A tyrosine on a strand of the target, near a loop carrying cysteine, glycine and histidine, was the most distinctive residue of the site studied here. The target was a Bacillota protein containing a cyanophage baseplate Pam3 plug gp18 domain, and the binder was a nanobody. All structures, and all gains and losses in binding, were computational estimates rather than measurements.

Target sequence: MVNKINLTSIIDQTFSMTISWEDKNRSFTIHQSWNEEAEYWTIDLYDGNYRPLIMGIPLLCGHDLLEQYQYMQIGSLYIVNTGDSSIEQPSLMDIGNFELLWVTE

Starting nanobody: QVQLVESGGGLVQAGGSLRLSCAASRRGYIILVMAWFRQAPGKEREFVAKIRWSDGSTTYGDSVKGRFTISRDNAEYLVYLQMDSLKPEDTAVYYCAAKAIRPRRPVLNPYAYWGQGTQVTVSS

Computed backbone of the complex, before any changes:
């Protein structure tokens, strides 16, 4: 199952979403922010009761963003350029060319 | 890996129409984008159209806007390119391409999977 996380160009935003996992719906809260020093977008992941799960995930292409968290069994996370640019990594101005995809079993 | 097979090419008179098809065999990969490119002799490969699998949104190259339509069959992983009002300048080999991921594999931003191409020839 592939769940799209709807990113925005707003530099600090918190939103909730529901994903499908093992034929059950699970709620999560996501905080999206821009890391000015490191020059990339990050997300913080909370459960449905706003308890921290994974903080400070850098939105960088090329790897499963949850690779080191596979013991938590919450799926895989990828950010991929599906838009109209050849930019290889998300930047402040071009996040709209990228899709954030949460892959669950 | 992802295998892509194009079909539907051929010879057509200017002003005519053709419909290209591309079938994807995905073997555990998740298709994110399917696209058409074309390459005429002596020219660089040119973006024609793409469809984003998550929401069905489409994008077209400037030279084909209003004449070409990309569409899909979600369940069968088929992509179509309807080509209307064809011009001699549309003569090229048309390639189907895809962006795809597989869990625990590096994600590539460029199109990593390509078909062998199908020839379209538009005569005056």
């Amino acid at each position: 199952m592939v769940n799209k996380i709807n990113l925005t160009s707003i530099i600090d935003q918190t939103f909730s979403m529901t994903i499908s996992w093992e034929d059950k719906n699970r709620s999560f809260t996501i905080h999206q922010s821009w890391n000015e020093e490191a020059e990339y977008w990050t997300i913080d992941l909370y459960d449905g009761n706003y308890r921290p799960l994974i903080m400070g995930i850098p939105l960088l292409c090329g790897h499963d963003l949850l690779e080191q968290y596979q013991y938590m069994q919450i799926g895989s996370l990828y950010i991929v350029n599906t838009g109209d640019s050849s930019i290889e990594q998300p930047s402040l101005m071009d996040i709209g060319n990228f899709e954030l995809l949460w892959v669950t079993e | 890996q992802v295998q892509l097979v194009e079909s539907g090419g051929g010879l057509v008179q200017a002003g005519g129409s053709l419909r290209l098809s591309c079938a994807a065999s995905r073997r555990g990969y998740i298709i994110l984008v399917m696209a058409w490119f074309r390459q005429a002799p002596g020219k660089e490969r040119e973006f024609v159209a793409k469809i984003r699998w998550s929401d069905g949104s489409t994008t077209y190259g400037d030279s084909v806007k209003g004449r070409f339509t990309i569409s899909r069959d979600n369940a069968e992983y088929l992509v179509y390119l309807q080509m209307d009002s064809l011009k001699p300048e549309d003569t090229a080999v048309y390639y189907c391409a895809a962006k795809a991921i597989r869990p625990r594999r590096p994600v590539l931003n460029p199109y990593a999977y390509w078909g062998q191409g199908t020839q379209v020839t538009v005569s005056s």

Numbering ran sequentially along each chain, without an antibody scheme. Each variant was made from, and compared with, the best design so far, called the parent sequence.

Adding Ile101Arg and Arg102Thr to the binder was predicted to weaken binding. These CDR3 replacements moved a positive charge back one position, but neither design docked convincingly, so contacts offered no explanation.

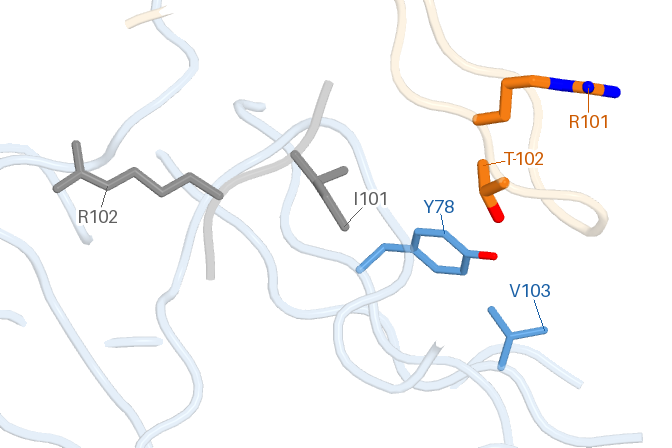
Ile101Arg and Arg102Thr near target Tyr78 and Val103, with the old binder laid onto the new pose (old side chains gray, new ones orange, target residues blue). Dashes in these pictures mark polar contacts in a single prediction; the discussion ignores those that don't recur across predictions.

According to the structural model, Leu32Gly in CDR1 with Arg52Pro in CDR2 decreased binding. Both removed large side chains and changed backbone flexibility, and the binder's placement remained uncertain.

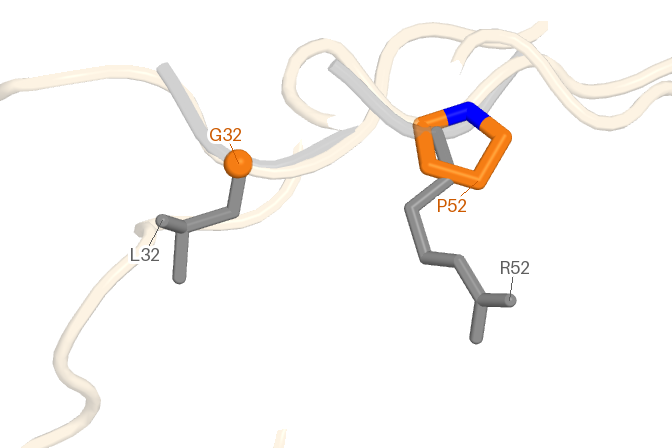
Arg52Pro and Leu32Gly, with the old binder laid onto the new pose and no target residue close enough to draw.

Leu32Trp and CDR2's Thr59Arg made predicted binding weaker. The bulkier side chains brought no reliable pose to interpret.

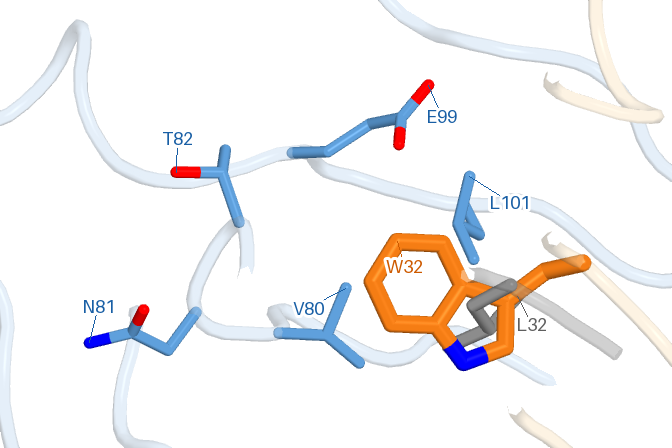
Leu32Trp near target Val80, Glu99 and Leu101.

Relative to the parent sequence, Val33Ile in CDR1 with Asp55Phe in CDR2 was expected to bind worse. The loops became more hydrophobic without settling on the target, and the starting sequence stayed the parent.

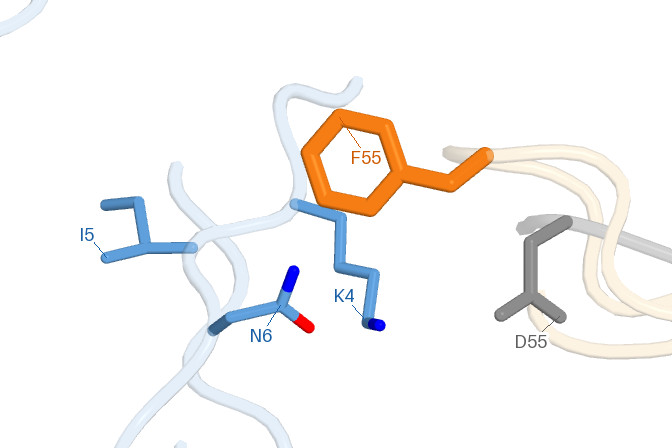
Asp55Phe near target Lys4, Ile5 and Asn6.

The variant with Lys50Leu and Arg105Gly gave a predicted affinity gain and became the parent. A credible pose emerged, with CDR2's Leu50 against target Gly83 and Asp84 and CDR3's Gly105 grazing target Tyr78. Leucine may have covered the exposed glycine more comfortably than a charged lysine could, though either replacement might have been responsible.

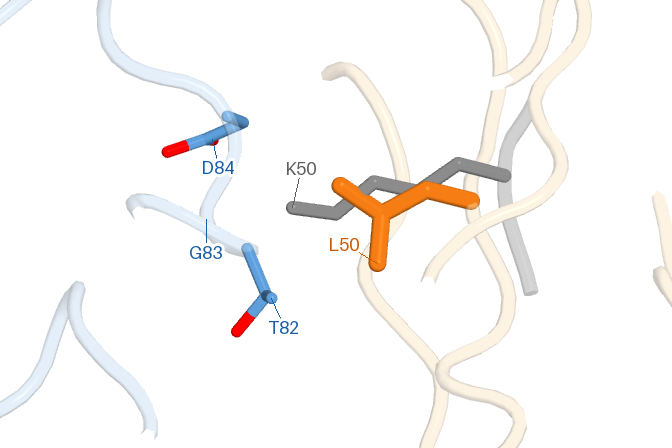
Lys50Leu beside target Thr82, Gly83 and Asp84.

The set Ile30Gly, Lys99Met, Arg104Leu and Val107Leu greatly underperformed the parent in the predictions, and the pose became unreliable. In the parent, CDR1's Ile30 had touched target Val2, while CDR3's Val107 lay against target Gly62, Tyr78 and Val80. Binder Lys99 had hydrogen-bonded to the target's Asn81 backbone, and binder Arg104 to its Gln70 and, through the main chain, Tyr78. Methionine and leucine side chains cannot make such bonds, which plausibly contributed.

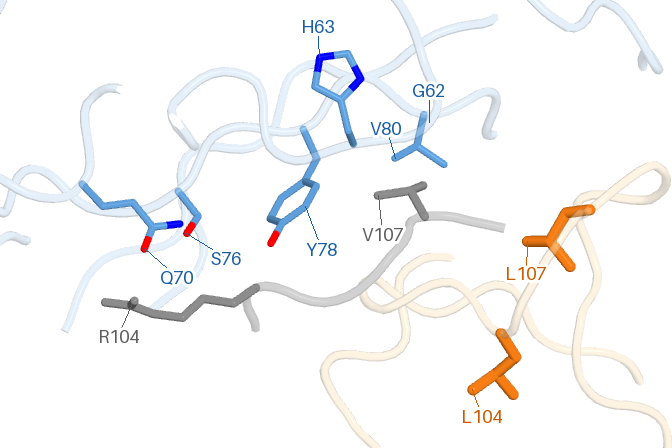
Val107Leu and Arg104Leu near target Gly62, Gln70, Tyr78 and Val80, with the variant laid onto the earlier pose.

Adding Leu32Val and Pro106Tyr was expected to tighten binding, and both were kept. Valine retained leucine's contacts with target Val80 and Leu101, and CDR3's new tyrosine, like the proline, only brushed target Gly62. Binder Ile30 newly reached target Val103, suggesting a slight resettling of CDR1, but the contacts explained little else.

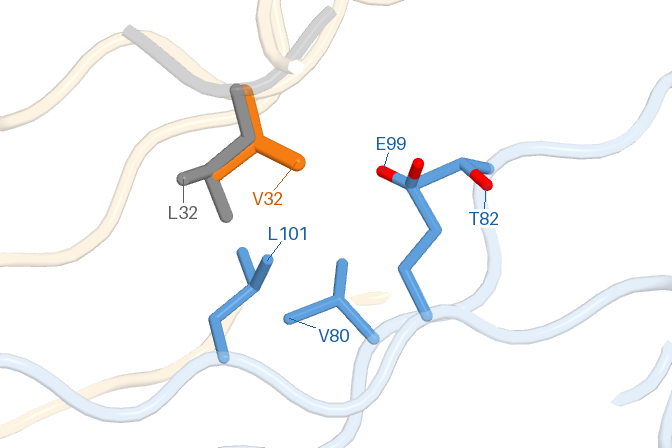
Leu32Val near target Val80 and Leu101.

In the model, Val32Leu with Asn109Glu decreased binding. Position 32 kept its partners. CDR3's Asn109 had rested against target Cys61 and hydrogen-bonded to the backbones of target Asn81 and Glu88, whereas glutamate held no lasting contact. Its extra length and negative charge probably fitted that spot poorly.

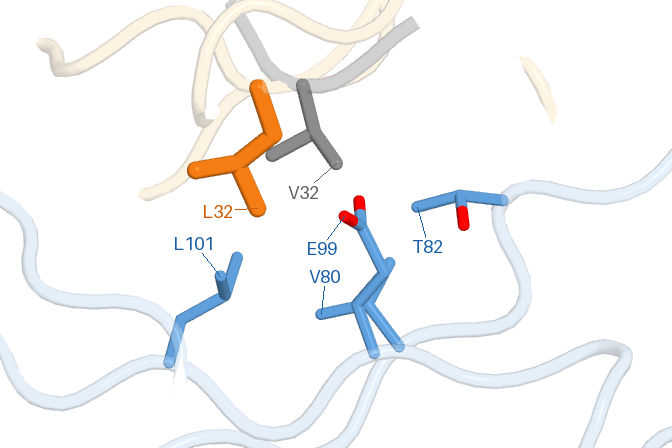
Val32Leu near target Val80 and Leu101.

Thr59Gln and Pro110Gln made computed binding stronger and were carried forward. Threonine had simply leaned on target Asp84, while the longer glutamine hydrogen-bonded to its backbone. Position 110 in CDR3 had no persistent contact either way. Elsewhere, binder Arg52 gained a hydrogen bond to target Thr82, and binder Asn109 settled against target Asn81.

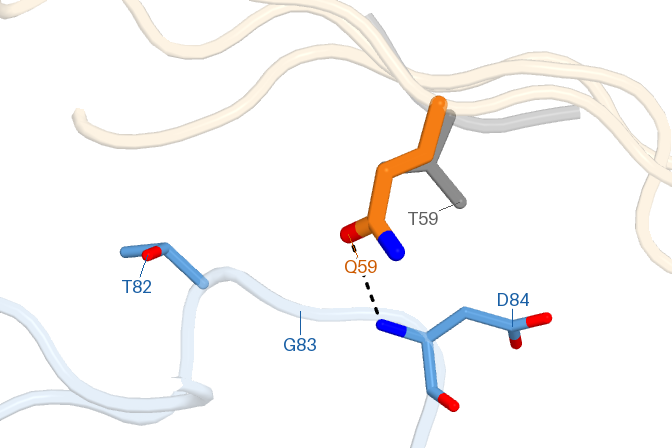
Thr59Gln beside target Thr82, Gly83 and Asp84.

Compared with the parent, the combination of Met34Ile, Val107Tyr, Leu108Val and Tyr111Phe was predicted to bind better, and it became the new parent. Tyr107 kept valine's main-chain hydrogen bond with target Gly62, spread across Cys61, Gly62, His63, Tyr78 and Val80, and added hydrogen bonds to the Gly62 and Ile79 backbones. A broad ring with a polar tip seemed well suited to this mix of nonpolar surface and exposed backbone, although it was not tested alone. Binder positions 34 and 108 made no stable contact, and Phe111 just skimmed target Gly83. Binder Gln59 and Lys99 gained hydrogen bonds to target Asp84 and the Gly83 backbone, respectively, while Ile30 lost target Val2 and Tyr106 lost target Gly62.

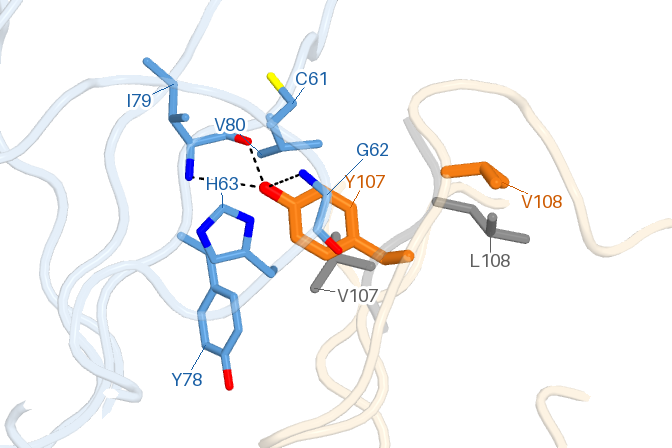
Val107Tyr and Leu108Val with target Cys61, Gly62, His63, Tyr78, Ile79 and Val80.

The variant with Ser54Ile and Asn109Asp gave a large predicted affinity loss. CDR2's serine had touched target Lys4 and hydrogen-bonded to target Glu99, but isoleucine met only target Val2. Asp109 kept the bond to the target's Asn81 backbone and lost the one to Glu88, perhaps because aspartate lacks asparagine's hydrogen-bond donor and brings like charge near that glutamate. Binder Lys99 also lost its bond to target Gly83.

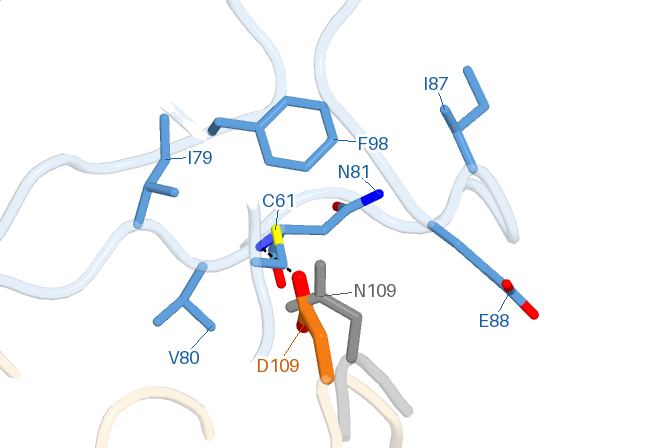
Asn109Asp among target Cys61, Val80, Asn81 and Glu88.

The pair Val32Leu and Tyr107Val fell short of the parent in predicted binding. Leu32 kept target Val80 but lost Leu101. Val107 preserved the main-chain bond with target Gly62, yet gave up Cys61, Val80 and tyrosine's side-chain hydrogen bonds, consistent with a residue too small to span the patch.

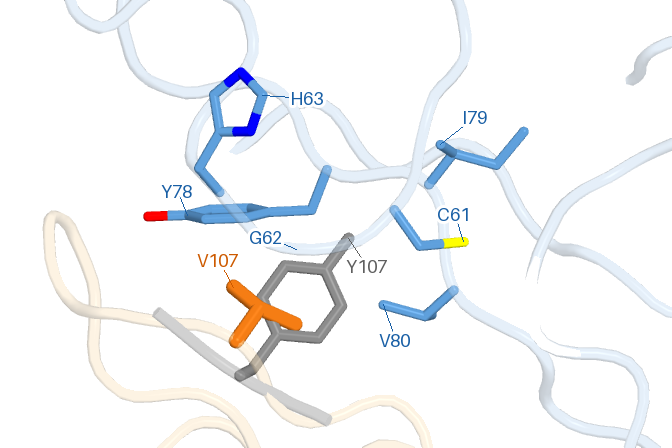
Tyr107Val near target Gly62, His63, Tyr78 and Val80.

Adding Gln59Thr and Lys99Tyr was expected to loosen binding. Threonine no longer held target Asp84, and tyrosine traded lysine's hydrogen bonds to the target's Asn81 and Gly83 backbones for contact with Val80. Binder Phe47 and Leu50 also lost target Asp84 and Gly83, respectively, suggesting a weaker hold along that loop.

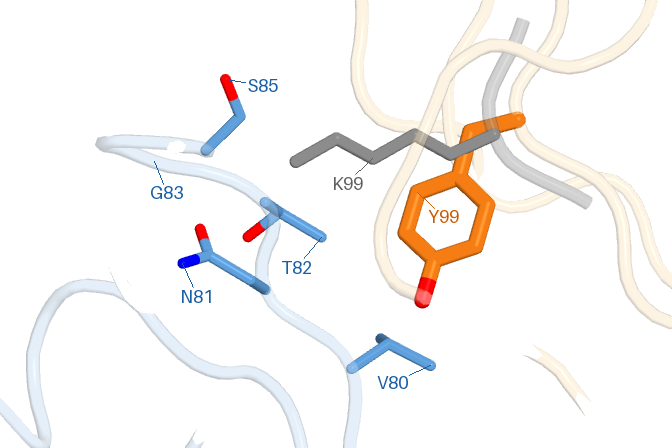
Lys99Tyr near target Val80, Asn81 and Gly83.

According to the model, Val33Lys with Asn109Thr sharply decreased binding and left no dependable pose. Val33 had sat against target Thr82, where a long charged chain may have been hard to accommodate. Threonine at 109 probably could not reproduce the amide's backbone bonds.

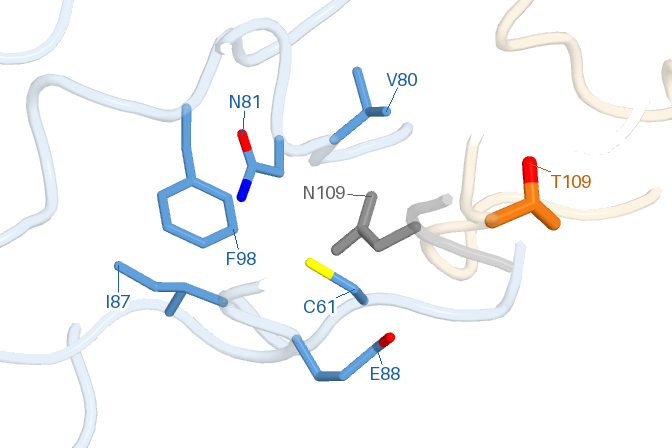
Asn109Thr near target Cys61, Asn81 and Glu88, with the variant laid onto the earlier pose.

Asp55His and Tyr107Gln made predicted binding weaker. Asp55 had formed a salt bridge with target Lys4 while lying near the like charge of target Glu99. Histidine gave up the bridge but touched Lys4 and hydrogen-bonded to Glu99. Gln107 still bonded to the target's Gly62 and Ile79 backbones but lost Cys61, His63 and Val80, hinting that polarity could not substitute for the ring's coverage.

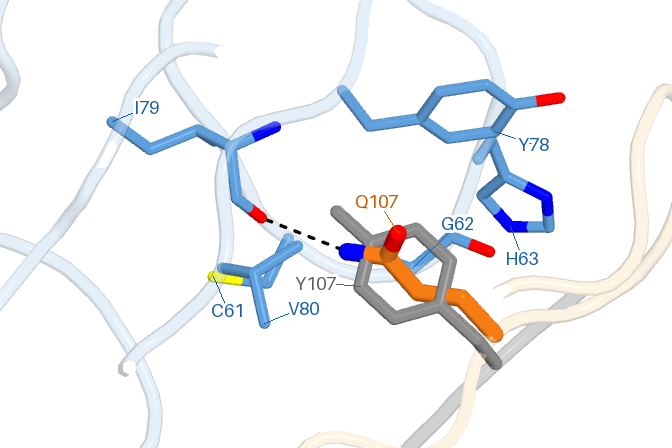
Tyr107Gln near target Gly62, Tyr78 and Ile79.

Relative to the parent, Arg52Tyr with Tyr107Phe was expected to bind far worse, and the binder could no longer be placed reliably. Arg52 had hydrogen-bonded to both the side chain and backbone of target Thr82, and phenylalanine lacked the hydroxyl of Tyr107. Disturbing both polar anchors was a likely cause, though their shares could not be separated.

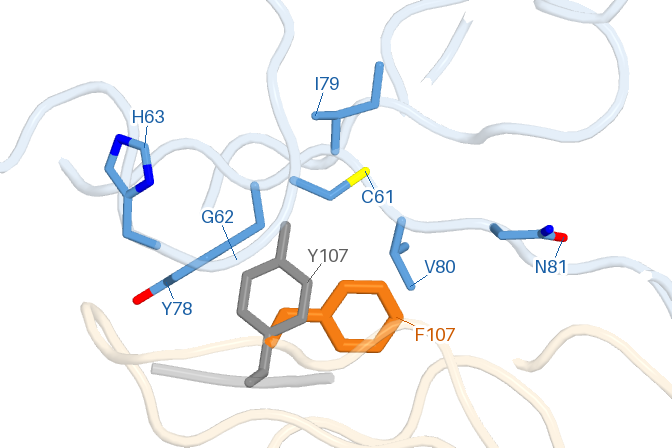
Tyr107Phe near target Gly62, Tyr78 and Ile79, with the variant laid onto the earlier pose.

The variant with Ile30Val and Asn109Tyr gave a large predicted affinity loss. Val30 touched target Val2 instead of Val103. Tyr109 only brushed target Cys61, Gly62 and Glu88 and made neither of asparagine's backbone bonds, so the ring was probably too bulky for that niche. Binder Tyr107 also lost its side-chain bond to target Gly62.

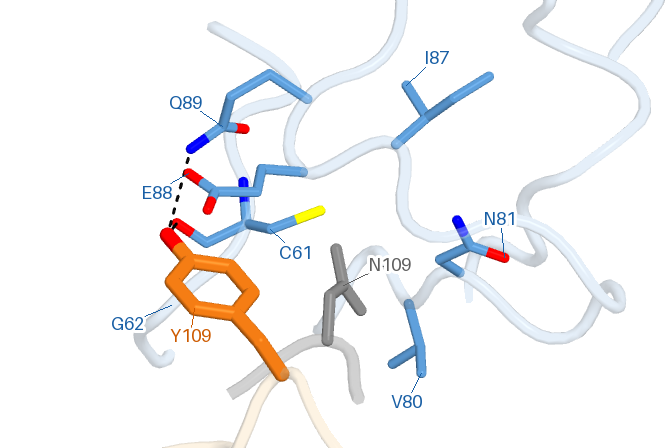
Asn109Tyr near target Cys61, Gly62, Asn81 and Glu88.

The best design overall carried Leu32Val, Met34Ile, Lys50Leu, Thr59Gln, Arg105Gly, Pro106Tyr, Val107Tyr, Leu108Val, Pro110Gln and Tyr111Phe. It was predicted to bind far better than the starting nanobody, with moderate confidence in the modelled interface.

Final sequence: QVQLVESGGGLVQAGGSLRLSCAASRRGYIIVVIAWFRQAPGKEREFVALIRWSDGSTQYGDSVKGRFTISRDNAEYLVYLQMDSLKPEDTAVYYCAAKAIRPRGYYVNQFAYWGQGTQVTVSS

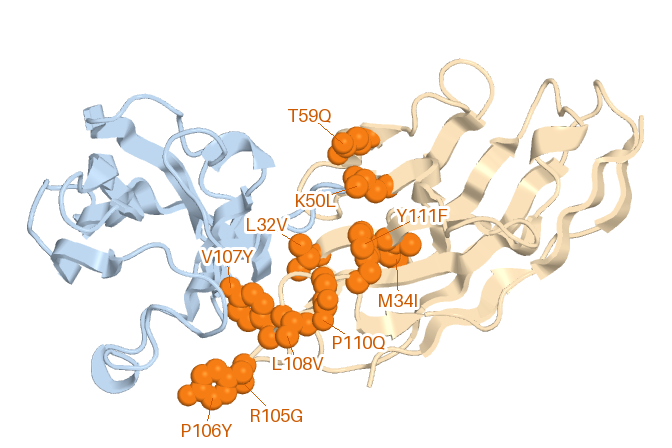
The final complex, with the target pale blue, the binder pale orange and side chains that differ from the start as orange spheres.

The predictions favored a binder that paired nonpolar contact with hydrogen bonds to the target's exposed backbone, although every replacement was tested alongside others. In CDR3, they favored tyrosine at 107 across target Gly62, Tyr78 and Val80, asparagine at 109 between target Asn81 and Glu88, lysine at 99 for the target's Asn81 and Gly83 backbones, and arginine at 104 for target Gln70. In CDR2, leucine at 50, arginine at 52 and glutamine at 59 held the target loop from Thr82 to Asp84, while serine at 54 and aspartate at 55 met target Glu99 and Lys4. CDR1 did best with aliphatic side chains: isoleucine at 30 for target Val103, valine at 32 for target Val80 and Leu101, and valine at 33 for target Thr82. The models argued against acidic, branched or bulky residues at 109, against giving up either the ring or the hydroxyl of Tyr107, and against trading the binder's hydrogen-bonding side chains for hydrophobic bulk.